The target is a transcriptional repressor from Arthrobacter.

Target sequence: MMRTTRRRTALMDLLTSSDRFQSAQELHTALARHGEPLALSTVYRALQHFVDSGDVHVFHAANGETLYRRCTRPDHHGHLICRLCGKTEELKAATVDIWSADLGRTLGFDEISPVTEIVGTCQDCAV

Starting minibinder sequence: GPPGRQLTLREFVGSAQRFLAAAPDATPADRRAFLLVHLSFLPEEDRREARRRFRRLVEEAQR

Computed backbone of the complex, before any changes:
């Protein structure tokens, strides 16, 4: 219980220090490198807890990798993600808010809360 | 908030293959945690087949 909270803090700190989507394996290795080793099963359970709470987004890459990234802005933001390497750029919140609010008005929805992921291939991965 | 797109069964199998290759020392607890997390991303109708495929992949990796 209390030990789980400390371990979750170490994992969240690693997620916060990076702007890229990362696999559970990469995070597990990074935790060990930083002197905070966790069992891989504990890493998976902590990541799922963060996903369930909305603190972490999950992305399923085309190569089968499941990747995780901290939501640095929990309100009204989106991401542009490379399908091959997980490189991520944030979309401006105002642009997403304006477009999604207009869509809600047009289609008759209230309380719009956008979660936007745009997938492409970055120039480093495109040959 | 709402999830991204659901994992397909094909994507699940790829993810499982990568997990087993990257973590040859994975314990039964590690494998169970991987499985349960990834089942949560699959449509309900695919979960039984995903479990069967994962079991076969684990058996193959242990040969």
């Amino acid at each position: 219980m209390m030990r789980t909270t400390r371990r979750r803090t170490a994992l969240m700190d690693l997620l916060t220090s990076s702007d890229r989507f990362q696999s559970a394996q990469e995070l597990h290795t990074a935790l060990a490198r930083h002197g905070e080793p966790l069992a891989l099963s504990t890493v998976y359970r902590a990541l799922q807890h963060f996903v369930d709470s909305g603190d972490v987004h999950v992305f399923h890459a085309a190569n089968g990798e499941t990747l995780y990234r901290r939501c640095t802005r929990p309100d009204h933001h989106g991401h542009l993600i490379c399908r091959l390497c997980g490189k991520t750029e944030e979309l401006k919140a105002a642009t997403v808010d304006i477009w999604s609010a207009d869509l809600g008005r047009t289609l008759g929805f209230d309380e719009i809360s956008p979660v936007t992921e745009i997938v492409g291939t970055c120039q480093d991965c495109a040959v | 908030g709402p999830p991204g797109r659901q994992l397909t069964l094909r994507e699940f199998v790829g993810s499982a293959q990568r997990f087993l290759a990257a973590a040859p020392d994975a314990t039964p607890a590690d494998r169970r945690a991987f499985l349960l997390v990834h089942l949560s991303f699959l449509p309900e109708e695919d979960r039984r087949e995903a479990r069967r495929r994962f079991r076969r992949l684990v058996e193959e990796a242990q040969r």

Every structure described here, and every rise, fall or lack of change in binding, is computed rather than measured.

## Step 1: F34I

With F34I, computed binding goes down. In the starting design, F34 in the binder's second helix rests against target Y44; with isoleucine, no reliable complex is modelled. A branched aliphatic side chain probably makes a poor substitute for a flat ring beside this tyrosine. The starting design remains the current lead.

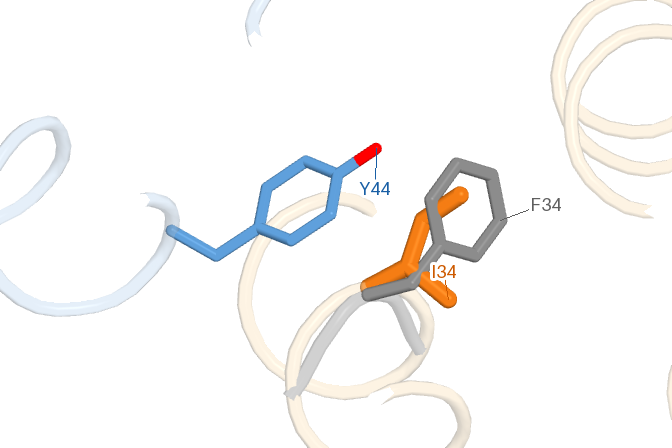
F34I beside target Y44, with the variant overlaid on the earlier pose, the old side chain gray, the new one orange and the target blue. Only one of the repeated predictions is pictured each time, with dashes for its possible hydrogen bonds; some don't hold up in repeat predictions, and the text doesn't count them.

## Step 2: G14N

The G14N variant is expected to be a stronger binder and becomes the current lead. Glycine, in the first helix, only grazes target G64, while asparagine brushes the target's A62, N63 and G64. Binder R18 gains contact with G64, and binder P2 leaves target V115. These light contacts explain little, though replacing a flexible glycine may steady the helix.

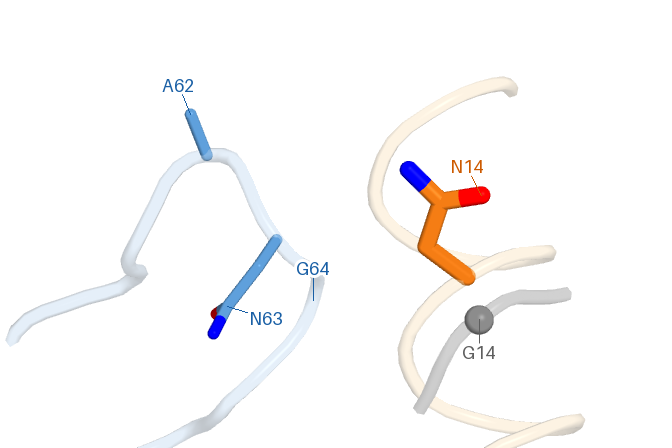
G14N near target A62, N63 and G64.

## Step 3: V37I

V37I lowers computed binding, and the current lead stays. Valine, in the second helix, lies against target Y44 and Q48. The variant docks differently, with isoleucine meeting target W99 and I118 instead. Because the whole binder moves, this says little about how isoleucine fits the original site.

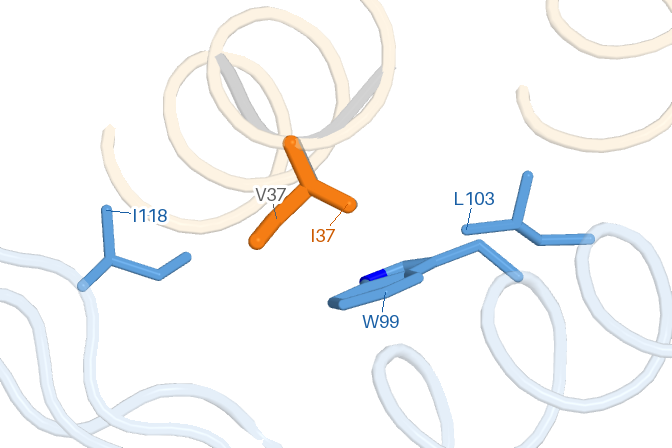
V37I with target W99, L103 and I118, the old binder overlaid on the new pose.

## Step 4: G4M

Computed binding is essentially unchanged by G4M, which is not kept. In the binder's N-terminal loop, glycine skims target V58 and methionine skims target V115. The added hydrophobic bulk apparently finds no snug place to sit.

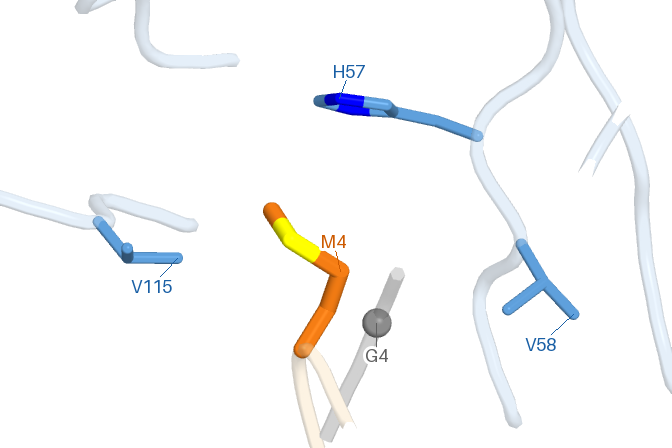
G4M near target H57, V58 and V115.

## Step 5: F34H

F34H is expected to give a weaker binder and is set aside. Histidine preserves phenylalanine's contact with target Y44 and adds a hydrogen bond to it, while binder A33 also reaches Y44. The extra interactions may not make up for a smaller, more polar ring.

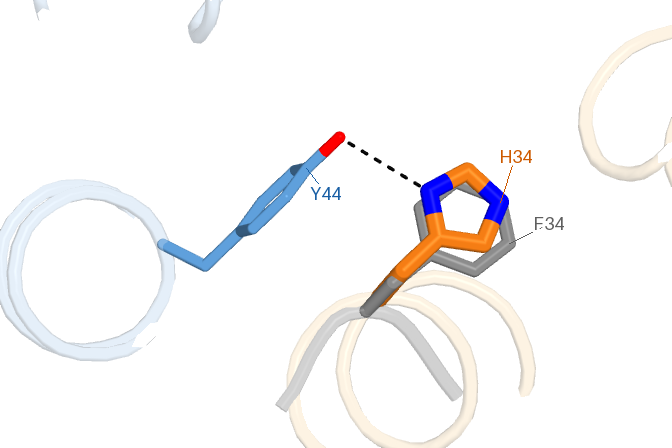
F34H beside target Y44.

## Step 6: S40M

Computed binding falls with S40M, so serine stays. This second-helix serine lightly touches target Q48, whereas methionine has no consistent partner and the binder sits differently. A long, nonpolar side chain may be ill suited to the spot beside that polar amide.

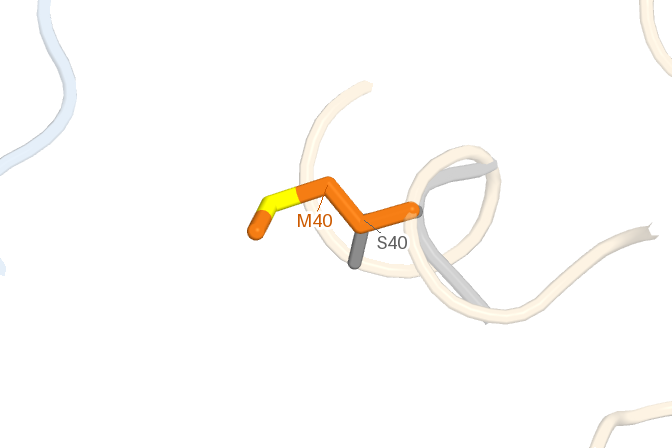
S40M, with the old binder overlaid on the new pose and no target residue close enough to draw.

## Step 7: F34Y

F34Y leaves computed binding about level, and the current lead keeps phenylalanine. Both residues lie against target Y44. Read alongside isoleucine and histidine, this suggests that the six-membered aromatic ring is what matters, with the hydroxyl tolerated but adding little.

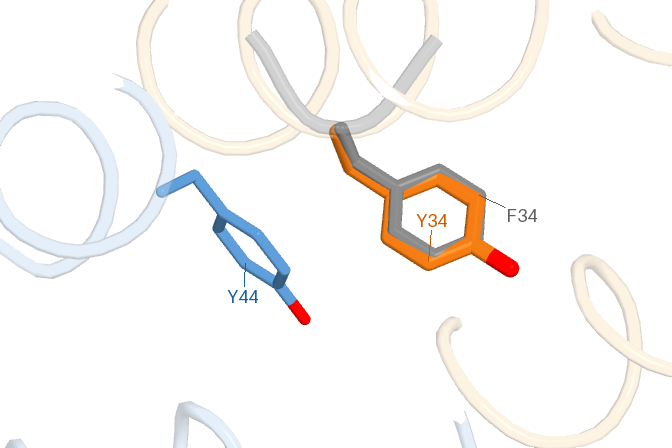
F34Y against target Y44.

## Step 8: F41T

With F41T, the design is expected to be a much weaker binder, and the edit is dropped. F41, in the second helix, covers V58 and H60 on a target strand. Threonine holds no lasting contact, and the binder changes position. It is probably too short and polar to replace the ring as an anchor.

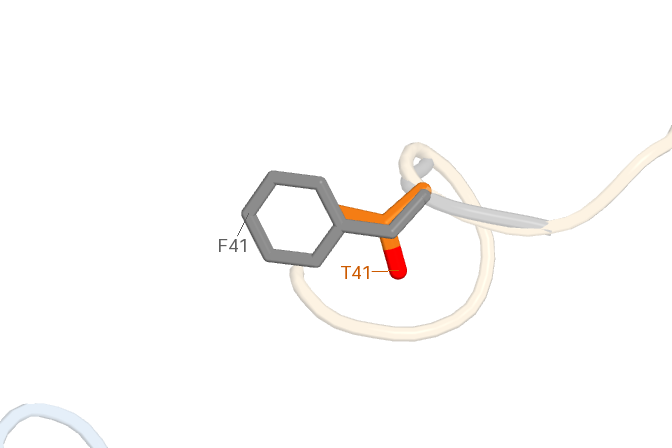
F41T, with the old binder overlaid on the new pose and no target residue within drawing range.

## Step 9: S15A

S15A sends computed binding down and is not retained. Serine, in the first helix, sits against target G64 and hydrogen-bonds to its backbone. Alanine keeps the contact but has no hydroxyl, so the lost bond is the likely cost.

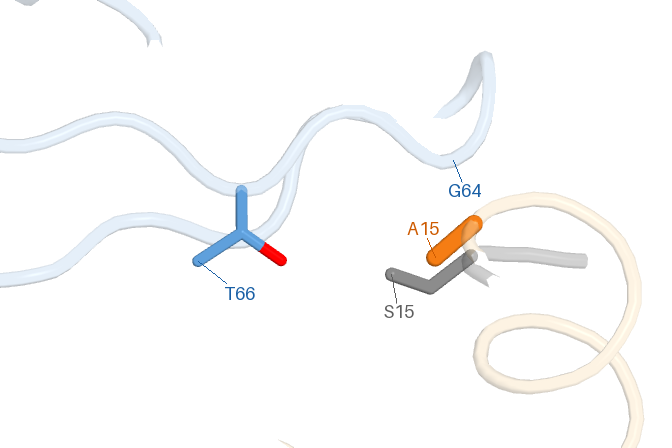
S15A near target G64 and T66.

## Step 10: A23Q

Computed binding goes up with A23Q, which joins G14N in the current lead. From the loop between the binder's first two helices, alanine hardly reaches target L40. Glutamine settles against both L40 and target Q25, and binder R5 gains a backbone hydrogen bond to target H60. The longer side chain plausibly fills a gap, its methylenes suiting leucine and its amide a polar neighbour.

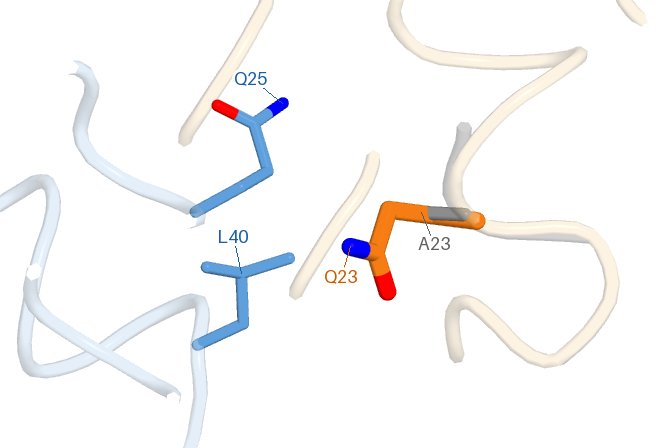
A23Q with target Q25 and L40.

## Step 11: P3S

P3S makes no appreciable difference to computed binding and is left out. Neither proline nor serine stays in contact with the target, so the rigidity of proline seems unimportant at this point in the N-terminal loop.

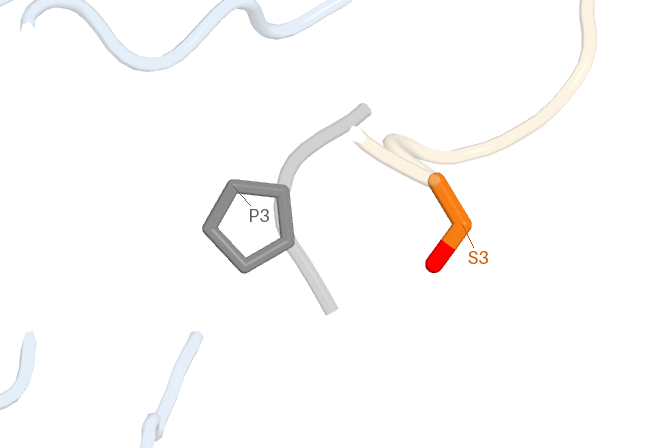
P3S, with the old binder overlaid on the new pose and no target residue near enough to show.

## Step 12: V37I

Made on the G14N/A23Q design, V37I is expected to give a stronger binder and enters the current lead. Isoleucine keeps valine's contacts with target Y44 and Q48 and extends to target L47 and Y68. Binder A33 gains contact with Y44, while binder R18 loses target N63.

The extra carbon appears to fill a largely hydrophobic pocket. In step 3 the same edit came with a different docking arrangement; Q23, the only sequence difference, may help hold the binder in place. An edit's effect can depend on its background.

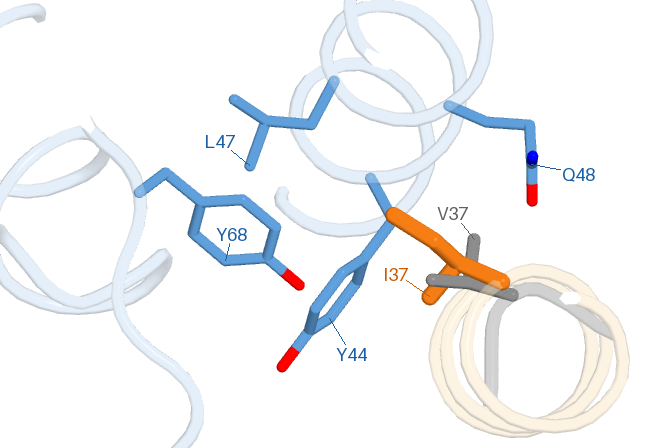
V37I among target Y44, L47, Q48 and Y68.

## Step 13: R18Q

Computed binding holds roughly steady with R18Q, and arginine is retained. From the first helix, arginine lies along target G64 and E65 and forms a salt bridge with E65. Glutamine only brushes target N63, G64 and E65, while binder F41 picks up target T66. The salt bridge seems dispensable, perhaps because water competes for its charges.

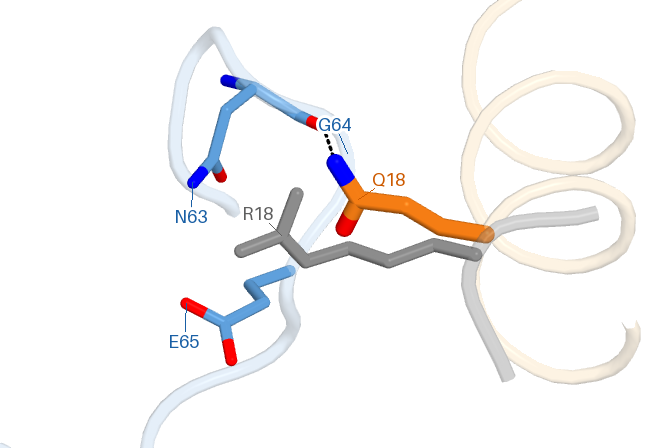
R18Q near target N63, G64 and E65.

## Step 14: D30G

D30G brings a steep drop in computed binding and is discarded. Aspartate, in the second helix, hydrogen-bonds to the backbone of target S41; the glycine variant yields no dependable complex. Glycine removes the carboxylate and may also loosen the helix, and this step cannot separate those effects.

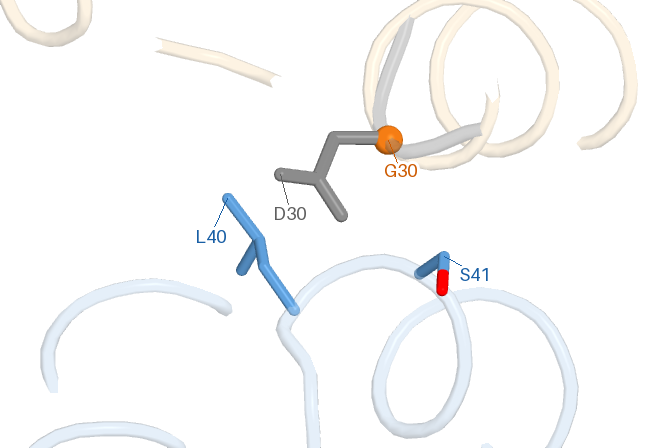
D30G near target L40 and S41, the variant overlaid on the earlier pose.

## Step 15: P3V

The P3V variant is expected to bind about as well as the current lead, which stays. Unlike proline, valine engages the target, at F21, H57, F59 and E117. Binder G4 also gains a backbone hydrogen bond with target V58, and binder R18 regains target N63. The contacts do not explain the flat result, although fixing a loose tail in place could offset their benefit.

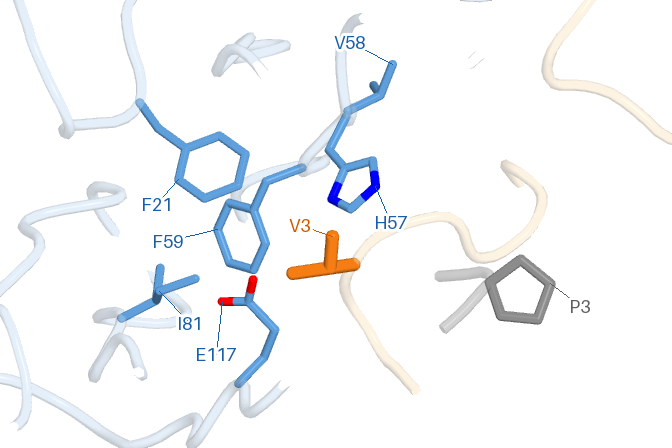
P3V near target F21, H57, F59 and E117, the old binder overlaid on the new pose.

## Step 16: F34D

F34D is expected to make a far weaker binder and is not adopted. Where phenylalanine meets target Y44, aspartate offers only a short, charged side chain, and no trustworthy complex emerges. This fits the apparent need for a broad, mostly nonpolar ring here.

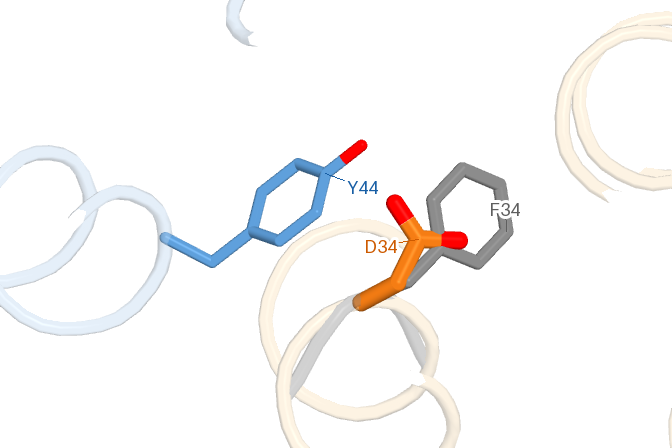
F34D beside target Y44, the variant overlaid on the earlier pose.

## Step 17: I37W

Computed binding goes down sharply with I37W, so isoleucine stays. Tryptophan still touches target Y44, Q48 and Y68, reaches V51 and hydrogen-bonds to Y68, but loses L47. Binder S40 also loses its hydrogen bond to target Q48, although binder R18 gains target N63, and binder F19 and D30 gain target L40. The indole is probably too bulky to seat where isoleucine does.

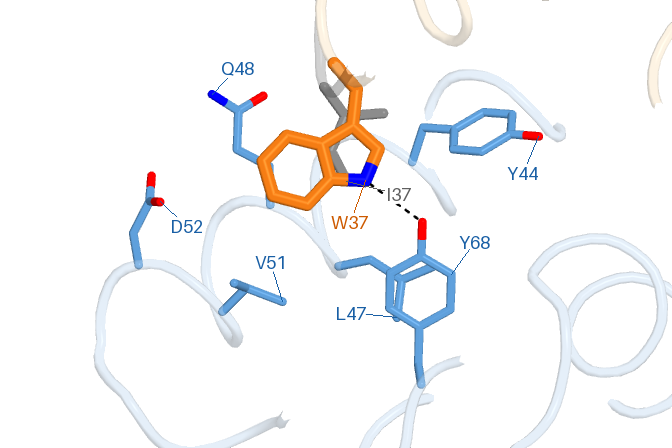
I37W among target Y44, L47, Q48, V51 and Y68.

## Step 18: A33L

With A33L, computed binding falls a long way, and the current lead is unchanged. Alanine, in the second helix, nestles against target S41 and Y44, whereas the leucine variant cannot be placed with confidence. The surfaces likely meet too closely here for a larger side chain.

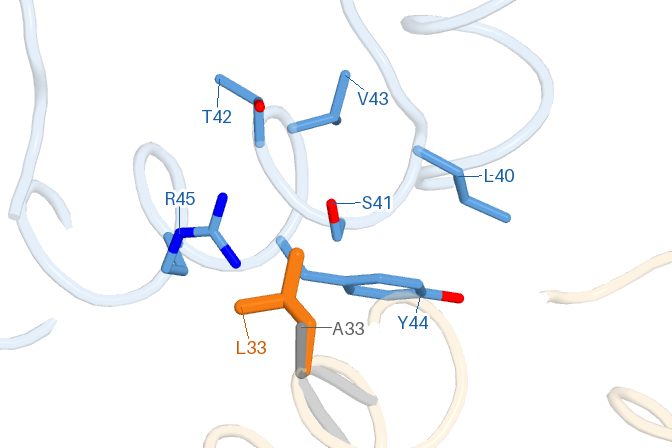
A33L near target L40, S41, Y44 and R45, the variant overlaid on the earlier pose.

## The resulting design

The best design overall carries G14N/A23Q/V37I. It has a confidently modelled interface and is expected to be a much stronger binder than the starting design.

Final sequence: GPPGRQLTLREFVNSAQRFLAAQPDATPADRRAFLLIHLSFLPEEDRREARRRFRRLVEEAQR

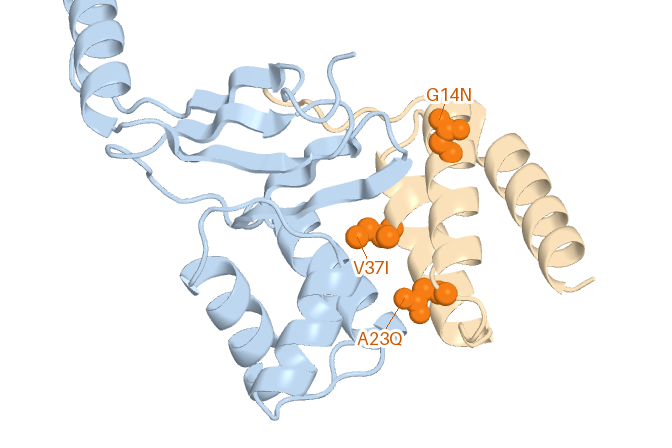
The final complex, with the target pale blue, the binder pale orange and the side chains that differ from the start as orange spheres.

## What the target wants

The predictions favor an interface carried by the binder's second helix. Around target Y44, they favor a small residue at binder position 33, phenylalanine or tyrosine at 34, and, with Q23 present, isoleucine at 37 reaching target L47 and Y68. Binder F41 supplies a large hydrophobic ring over target V58 and H60.

Around this core, the favored binder residues are polar: S15 and D30 hydrogen-bonding to the target backbone at G64 and S41, S40 bonding to target Q48, Q23 against target Q25 and L40, and N14 near the target's A62–N63 loop. Binder positions 3, 4 and 18 tolerate the replacements tried, with no predicted gain.

The predictions argue against bulky replacements at binder positions 33 and 40, tryptophan at 37, giving up the six-membered ring at 34 or 41, and removing the hydrogen-bonding groups at 15 or 30.